# A nanobody against a Streptomyces ACT domain-containing protein

The target is an ACT domain-containing protein from an unclassified Streptomyces: MTLTRSDALPEVVTACHTLTVTVQDGGHALTRISATLNNLSVRALSYRASDGGGLAVCEIVVPVADSPRAQAKLLRCVDIVGLTARPARGLPVEPS

The starting nanobody, numbered sequentially along its chain: EVQLVESGGGLVQAGGSLRLSCVASGIILELEKMAWYRQPPGNERDWVATIFGDRTYYADSVKGRFTVSRDNAKNTLYLQMNSLEPEDTATYYCWDMRKNIWGQGTLVTVSS

Folding the sequences together gives this model.
């Protein structure tokens, strides 16, 4: 691979965490989670509700720099009963 | 100073039972959202169970086999683990979720 147009190195992909939150299904948890994350750089969010009153799962992808603040804010949310942070997988890491 | 100290881990055969304890000082467990997490060898920490007030919540992988409880007089959190499987092998931690305080962990090894 030759960089004939510029001397730029391949673009650095921002490292991210996936925050997996386990949520008691109270009917308004997604709204509160979204509001909690309002001022953060959320790269992806998925929410899978339970099949009839069990626990829901929300996956939230944020840059590593934002992860501690995001975790602290989420942990104060009454709806959340579990939280795990992991390095994000499958986000755009474009091999040069 | 807040401290959480886990104990009760050890080696147990598949199908066996074990009870973990988490003794707290510097906080009143009855007032806290407390959780058990586990870290299998070579993997990330996973949520196991949460207790807050009178409510308990469990990960699907442990529901029906594990029970979290609290003894308010002893300020101690318990995790009763029954029908243990080799996949339950992990270091188990207690965590004060809102204060972000972890214990040191206790190792559980389940042999087949």
């Amino acid at each position: 691979m030759t960089l004939t147009r510029s001397d730029a190195l391949p673009e650095v992909v921002t490292a991210c965490h996936t925050l997996t939150v386990t949520v008691q299904d109270g009917g308004h948890a997604l709204t509160r989670i979204s509001a909690t994350l309002n001022n953060l750089s959320v790269r992806a969010l998925s929410y899978r509700a339970s099949d009839g009153g069990g626990l829901a799962v929300c996956e939230i992808v944020v840059p590593v720099a934002d992860s501690p603040r995001a975790q602290a804010k989420l942990l104060r949310c009454v709806d959340i009963v579990g939280l795990t942070a992991r390095p994000a997988r499958g986000l755009p890491v474009e091999p040069s | 100073e807040v401290q959480l100290v886990e104990s009760g881990g050890g080696l147990v055969q598949a199908g066996g039972s074990l009870r973990l304890s988490c003794v707290a000082s510097g906080i009143i467990l009855e007032l806290e959202k407390m959780a058990w997490y586990r870290q299998p060898p070579g993997n990330e920490r996973d949520w196991v169970a949460t207790i807050f007030g009178d409510r308990t919540y469990y990960a699907d992988s442990v529901k029906g086999r594990f029970t979290v409880s609290r003894d308010n007089a002893k300020n101690t959190l318990y995790l009763q683990m029954n029908s243990l499987e080799p996949e339950d092998t992990a270091t188990y931690y207690c965590w004060d979720m809102r204060k972000n305080i972890w214990g040191q962990g206790t190792l559980v090894t389940v042999s087949s």

All structures and binding effects here are model predictions, not experimental findings.

## CDR1 and CDR3 at the target's helix and loop

Round 1 makes L29I+M97L in the binder. L29 in CDR1 has no steady contact, while M97 in CDR3 rests against target L75 and V81. Predicted binding after these edits is about unchanged, so the starting design remains the incumbent, our best so far. I29 stays clear of the target, and L97 meets the same two residues, apparently an even trade of hydrophobic side chains.

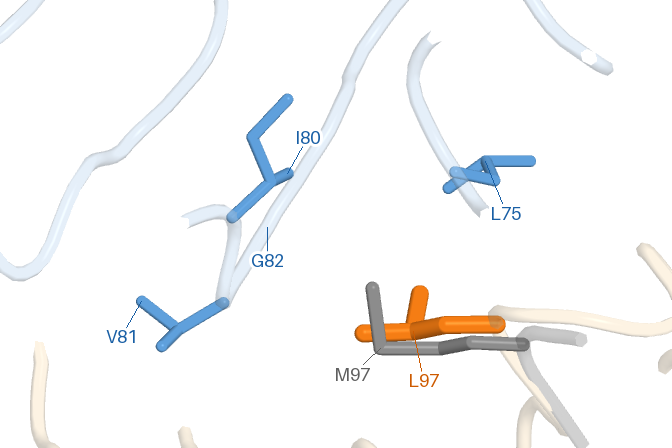
M97L beside target L75, I80, V81 and G82, with the old side chain gray, the new one orange and target residues blue. Dashes in these pictures mark polar contacts in a single prediction; the description keeps to bonds found in a majority of the models.

Round 2 is K33R+T50V+R55L. K33 hydrogen-bonds to the backbone of target I80. In CDR2, T50 packs against target V81 and bonds to its backbone, while R55 grazes target Q24. Per the model, binding moves sharply downward, with no reliable pose. Valine lacks threonine's hydroxyl and arginine is bulkier than lysine, so either backbone bond could suffer.

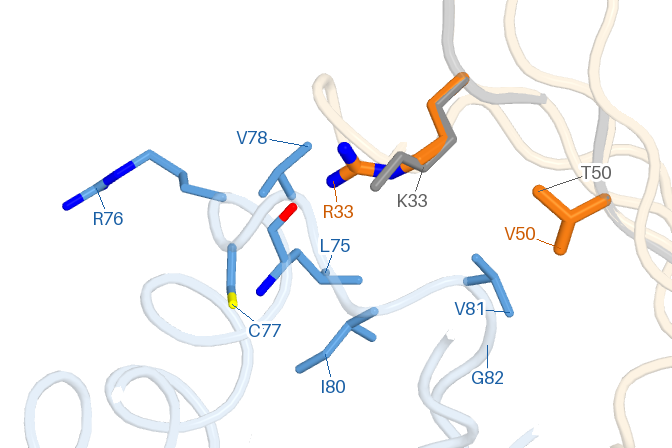
K33R and T50V, laid onto the earlier pose, near target I80 and V81.

Round 3, I28D+K33Q+M97L, changes the noncontacting I28 in CDR1, along with K33 at target I80 and M97 at target L75 and V81. The predicted effect on binding is negative, and the pose is uncertain. Since M97L was tolerated in round 1, I suspect the lost lysine charge or the new aspartate.

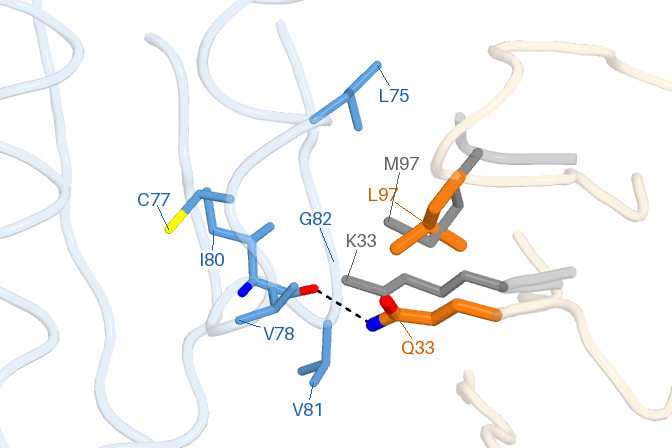
M97L and K33Q near target L75, I80 and V81.

## CDR2 and the target's strands

Round 4 is R55V+Y57F. Binder R55 only brushes target Q24, whereas Y57 hydrogen-bonds to it and lies against target Q24, L55 and V81. This sequence is predicted to bind more loosely and has no dependable pose. Phenylalanine keeps the ring but drops the hydroxyl, which may matter, though the valine could also be responsible.

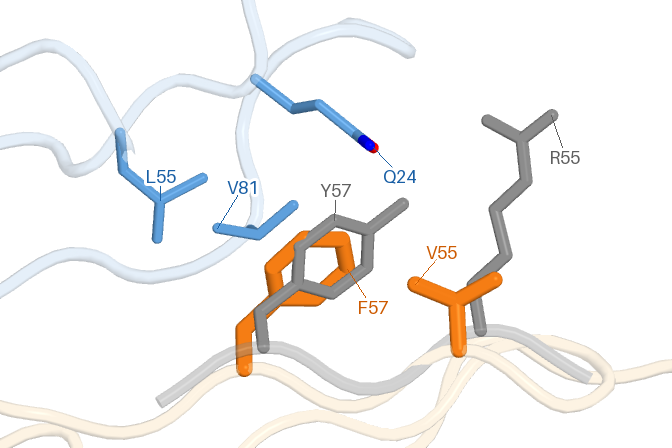
Y57F and R55V near target Q24, L55 and V81.

Round 5 makes R55K alone, at that same glancing contact with target Q24. Binding after the edit is computed to be about the same, and the incumbent stays. K55 finds no steady partner, suggesting that the arginine's contact contributes little.

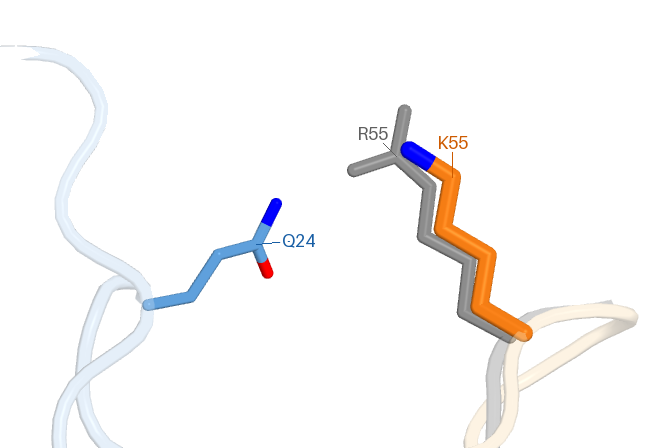
R55K beside target Q24.

## The base of CDR3 and its neighbors

Round 6, R55Q+W95I, changes that marginal arginine and W95, a CDR3 residue lying against target L75. Per the model, binding moves upward, and this becomes the incumbent. Neither new residue holds a steady contact. Binder K33 gains a bond to the backbone of target C77, while Y57 loses its bond to target Q24. Removing the large ring may let the binder settle differently against the target loop.

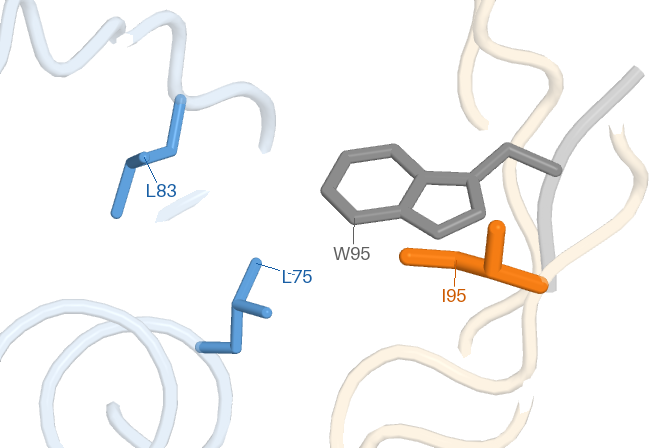
W95I near target L75 and L83.

Round 7 is K33R+Y57R+N100G. K33 now bonds to the backbone of target C77, V78 and I80, Y57 covers target Q24, L55 and V81, and N100 in CDR3 skims target A72 and L75. The predicted effect is strongly negative, with no trustworthy pose. Arginine may fit poorly both in the lysine's niche and on the tyrosine's largely hydrophobic patch, but the edits cannot be separated.

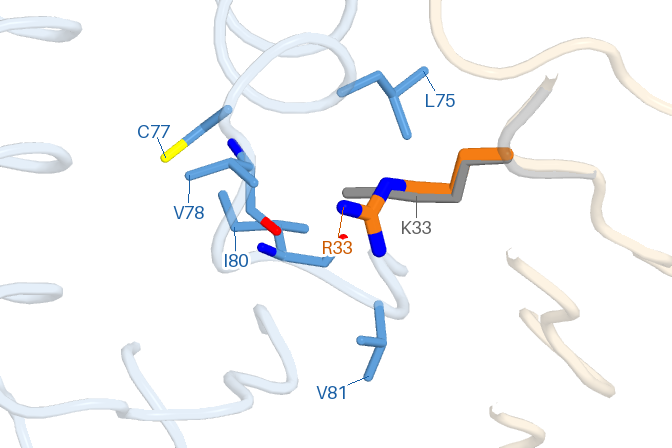
K33R, laid onto the earlier pose, near target C77, V78 and I80.

Round 8 makes I95W, replacing an isoleucine with no steady contact. The sequence is predicted to bind far more loosely. W95 regains target L75 and Y57 its bond to target Q24, but M97 loses target L75, K33 its bond to target C77, and framework E44 its contact with target P87. In this background isoleucine is favored, perhaps because the ring competes with M97 for the same target leucine.

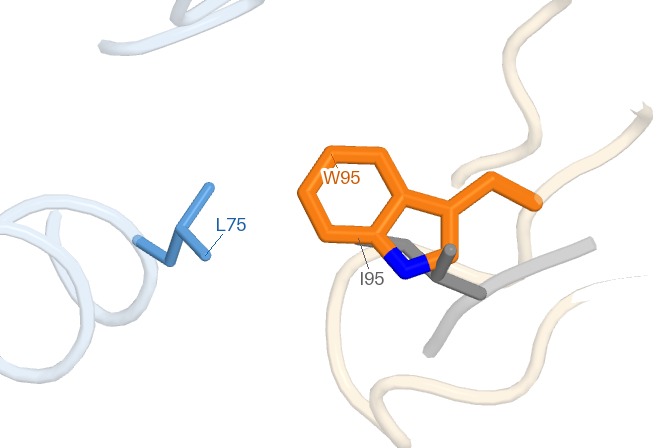
I95W beside target L75.

Round 9 is F52L+Q55K+M97H. The two CDR2 residues have no steady contacts, and M97 sits on target L75 and V81. Predicted binding improves, and all three edits enter the incumbent. H97 takes over methionine's packing, L52 and K55 make no lasting contact, and K33 loses its bond to target V78. These contacts do not explain the gain.

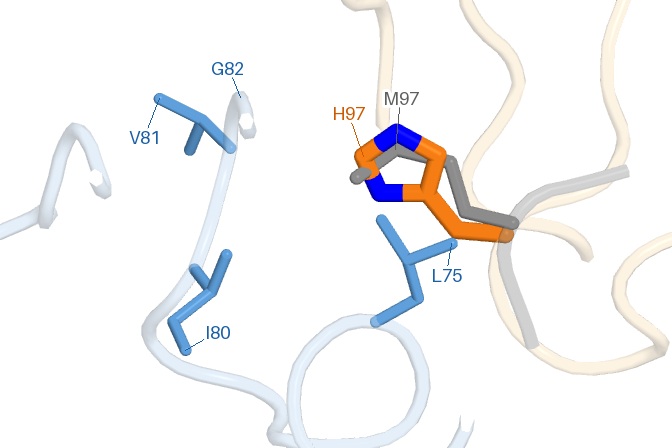
M97H near target L75, I80 and V81.

Round 10 is K33D+Y57E+R98Y. Here K33 bonds to the backbone of target L75, C77 and I80. Y57 bonds to target Q24 and covers target L55 and V81, and R98 in CDR3 grazes target L75 and R76. Per the model, binding falls steeply, and no convincing pose emerges. Aspartate cannot normally donate bonds to backbone carbonyls, and glutamate is a poor cover for hydrophobic residues, so both are plausible causes.

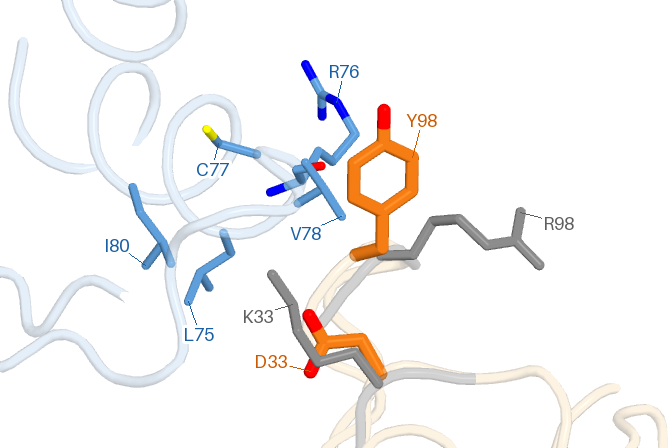
K33D and R98Y, laid onto the earlier pose, near target L75, R76, C77 and I80.

Round 11 makes I95W in the current incumbent, where I95 still has no steady contact. The predicted effect is positive, and the tryptophan is carried forward. W95 packs against target L75, while H97 gives up that packing and hydrogen-bonds to the backbone of target L75, R76 and C77. K33 trades target C77 for V78. In the framework, E44 reaches target H17, and W47 loses target T22 but gains a main-chain bond to target L83.

This is the same edit as in round 8, with the opposite result. A likely reason is that histidine, unlike methionine, has a polar role to move into when the ring takes the target leucine, although binder positions 52 and 55 also differ.

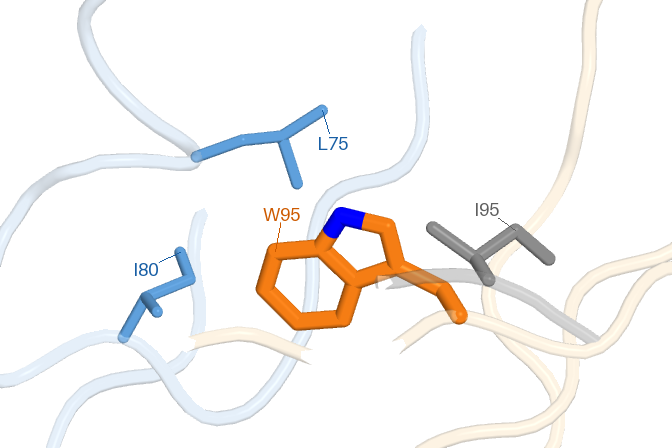
I95W near target L75 and I80.

## The end of the target helix and the CDR2 rim

Round 12 is T50I+H97K+N100Y. T50 bonds to and packs against target V81, H97 holds the backbone of target L75 to C77 and touches target I80, and N100 rests on target R76. The sequence is predicted to bind much more loosely. I50 keeps only the packing, Y100 covers target L75 and R76, and K97 bonds to the backbone of target C77 and I80. K33 loses its bonds to target V78 and I80, and W47 its bond to target V81. The new lysine may be displacing K33 from the loop.

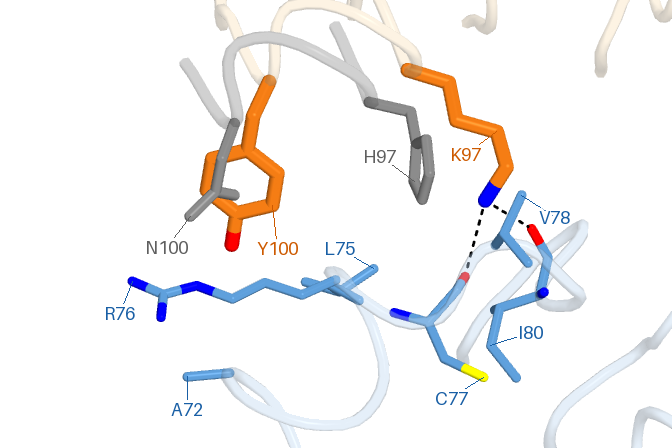
H97K and N100Y near target L75, R76, C77 and I80.

Round 13 makes H97M alone, at the histidine bonded to target L75, R76 and C77. Predicted binding is greatly reduced, with no reliable pose. Methionine served in earlier backgrounds, but it cannot donate side-chain hydrogen bonds. The histidine probably caps the carbonyls left exposed where the target helix ends.

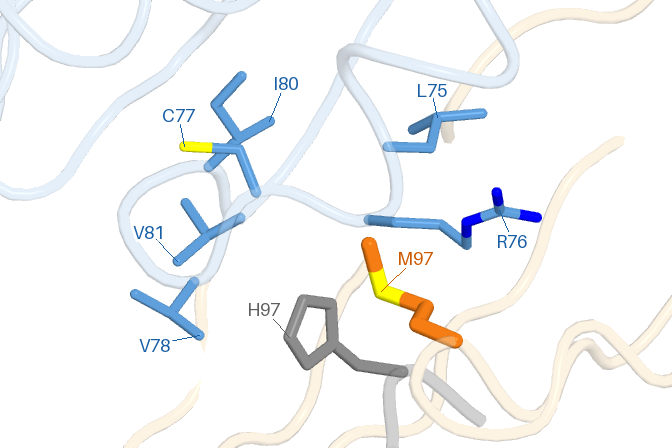
H97M near target L75, R76, C77 and I80.

Round 14 is L52I, at a CDR2 leucine that just reaches target Q24. Per the model, binding moves neither up nor down to any clear degree, so L52 stays. I52 packs against target Q24, while H97 loses its bond to target L75. These small changes may offset each other.

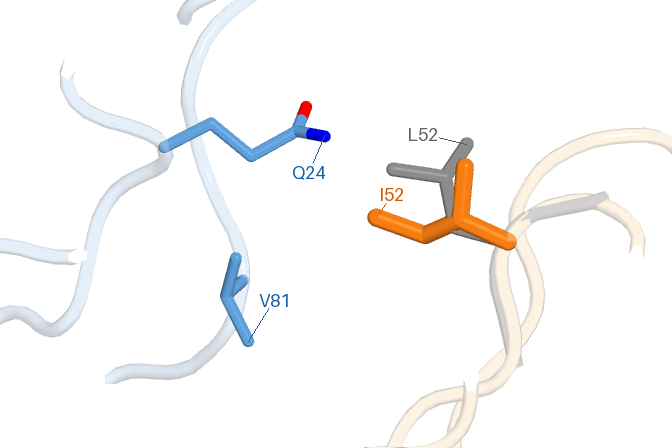
L52I near target Q24 and V81.

Round 15 makes H97L, again changing the residue that holds the backbone of target L75 to C77. The predicted effect is strongly negative, and the pose is uncertain. Leucine matched methionine in round 1, and here both seem to lack the hydrogen-bond donor this arrangement needs.

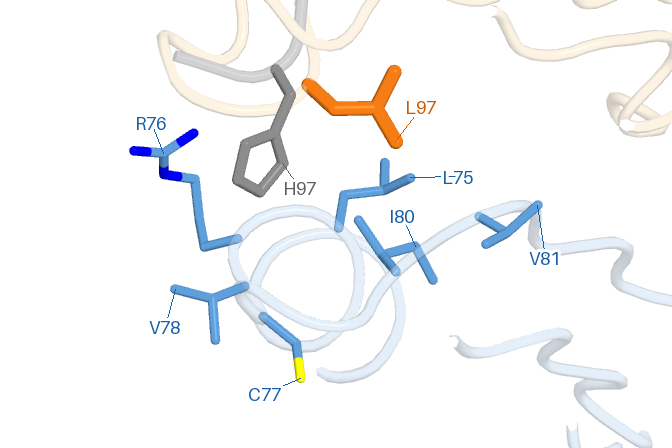
H97L, laid onto the earlier pose, near target L75, R76 and C77.

Round 16 is K33R+L52Y+N100K. K33 bonds to the backbone of target V78 and I80, L52 grazes target Q24, and N100 rests on target R76. The sequence is predicted to bind far more loosely. R33 keeps only the bond to target I80, Y52 has no steady contact, and K100 lies against target R76, a like charge. Binder Y37 gains target L75 and E44 bonds to target Q71, but W95 loses target L75, and H97 loses its bond to target R76 and its packing on target I80. The CDR3 fit seems disturbed, though no single edit can be blamed.

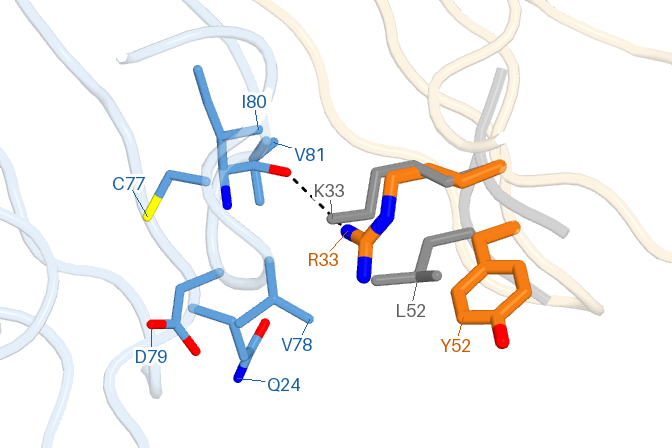
K33R and L52Y near target Q24, V78 and I80.

Round 17, L52K+H97L, changes the light contact with target Q24 and the histidine at the helix end. Predicted binding is much reduced. K52 skims target Q24 and V78, and L97 scarcely reaches target L75 and V81. Framework E44 and D46 lose packing on target H17, A85 and T84, though W47 regains target T22. Given round 15, losing the histidine is probably enough to explain this.

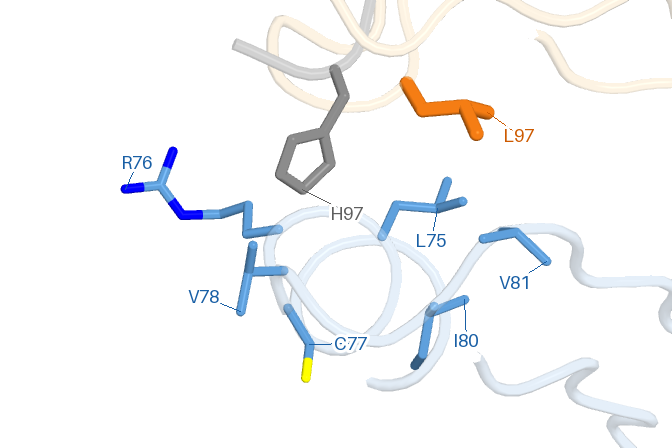
H97L near target L75, R76, C77 and V81.

Round 18 is T50G+R98S. T50 packs against target V81 and bonds to its backbone, and R98 bonds to target R76 through its own main chain. Per the model, binding moves far downward, with no dependable pose. Serine could keep a main-chain bond, whereas glycine removes both of threonine's contacts, so I lean toward T50G as the cause.

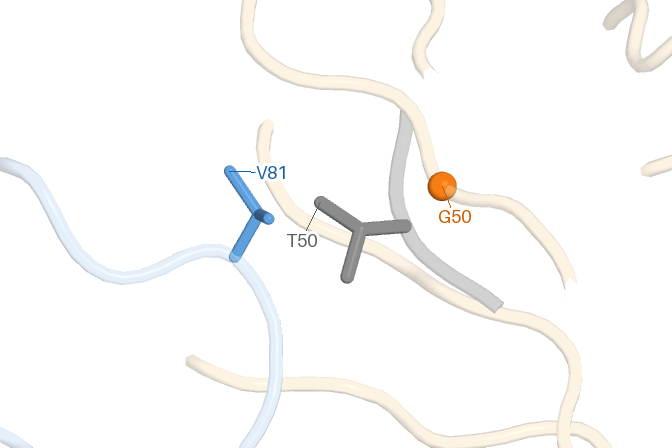
T50G beside target V81.

Round 19 is L52Q+H97L, again changing the leucine near target Q24 and the histidine bonded to target L75 to C77. The predicted effect is strongly negative. Q52 has no steady partner, and L97 only brushes target L75 and V81. K33 loses its bond to target V78, and E44 loses target H17 and A85. New packing by W47 on target T22 and Y57 on target Q24 apparently cannot make up for the missing bonds.

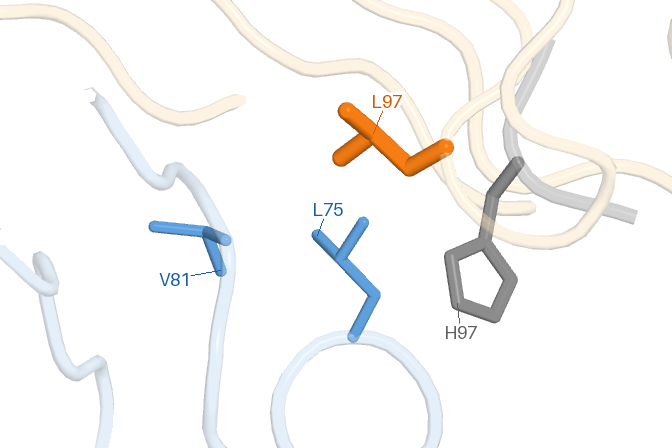
H97L near target L75 and V81, with the old binder laid onto the new pose.

## What the target wants

The best design is the round 11 incumbent, which differs from the start by F52L+R55K+M97H: EVQLVESGGGLVQAGGSLRLSCVASGIILELEKMAWYRQPPGNERDWVATILGDKTYYADSVKGRFTVSRDNAKNTLYLQMNSLEPEDTATYYCWDHRKNIWGQGTLVTVSS

It is predicted to bind far better than the starting nanobody, with a confidently modelled interface.

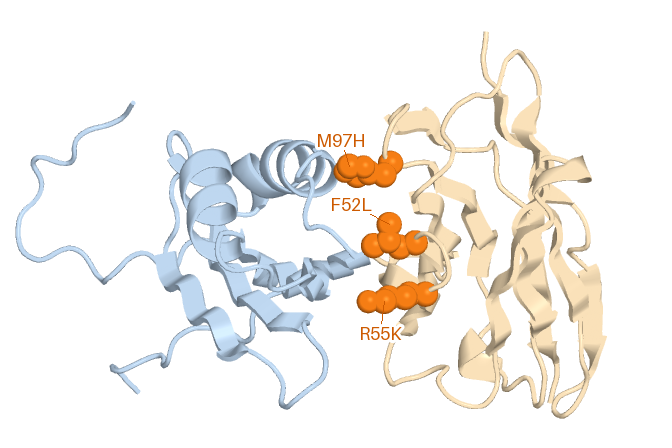
The final complex, with the target pale blue, the binder pale orange and side chains that differ from the start as orange spheres.

The predictions favor hydrogen-bond donors facing the exposed backbone at the end of the target's helix and in the following loop. Binder H97 serves target L75 to C77, and K33 serves target V78 and I80. Tryptophan at binder position 95 is favored against target L75 in the background containing H97, but isoleucine did better beside M97, so these positions are best chosen together.

Along the target's strand, the favored side chains combine packing with hydrogen bonding. Binder T50 and W47 do both at target V81, as Y37 does at target L83. Y57 covers target L55 and V81, and D46 forms a salt bridge with target R86. The framework contacts were never edited, so their importance is inferred from the structures alone.

The predictions disfavor methionine or leucine in place of H97. Every variant that changed K33, T50 or Y57 also fared worse, though always alongside other edits. Binder positions 52 and 55 lie at the rim, where conservative swaps have little predicted effect.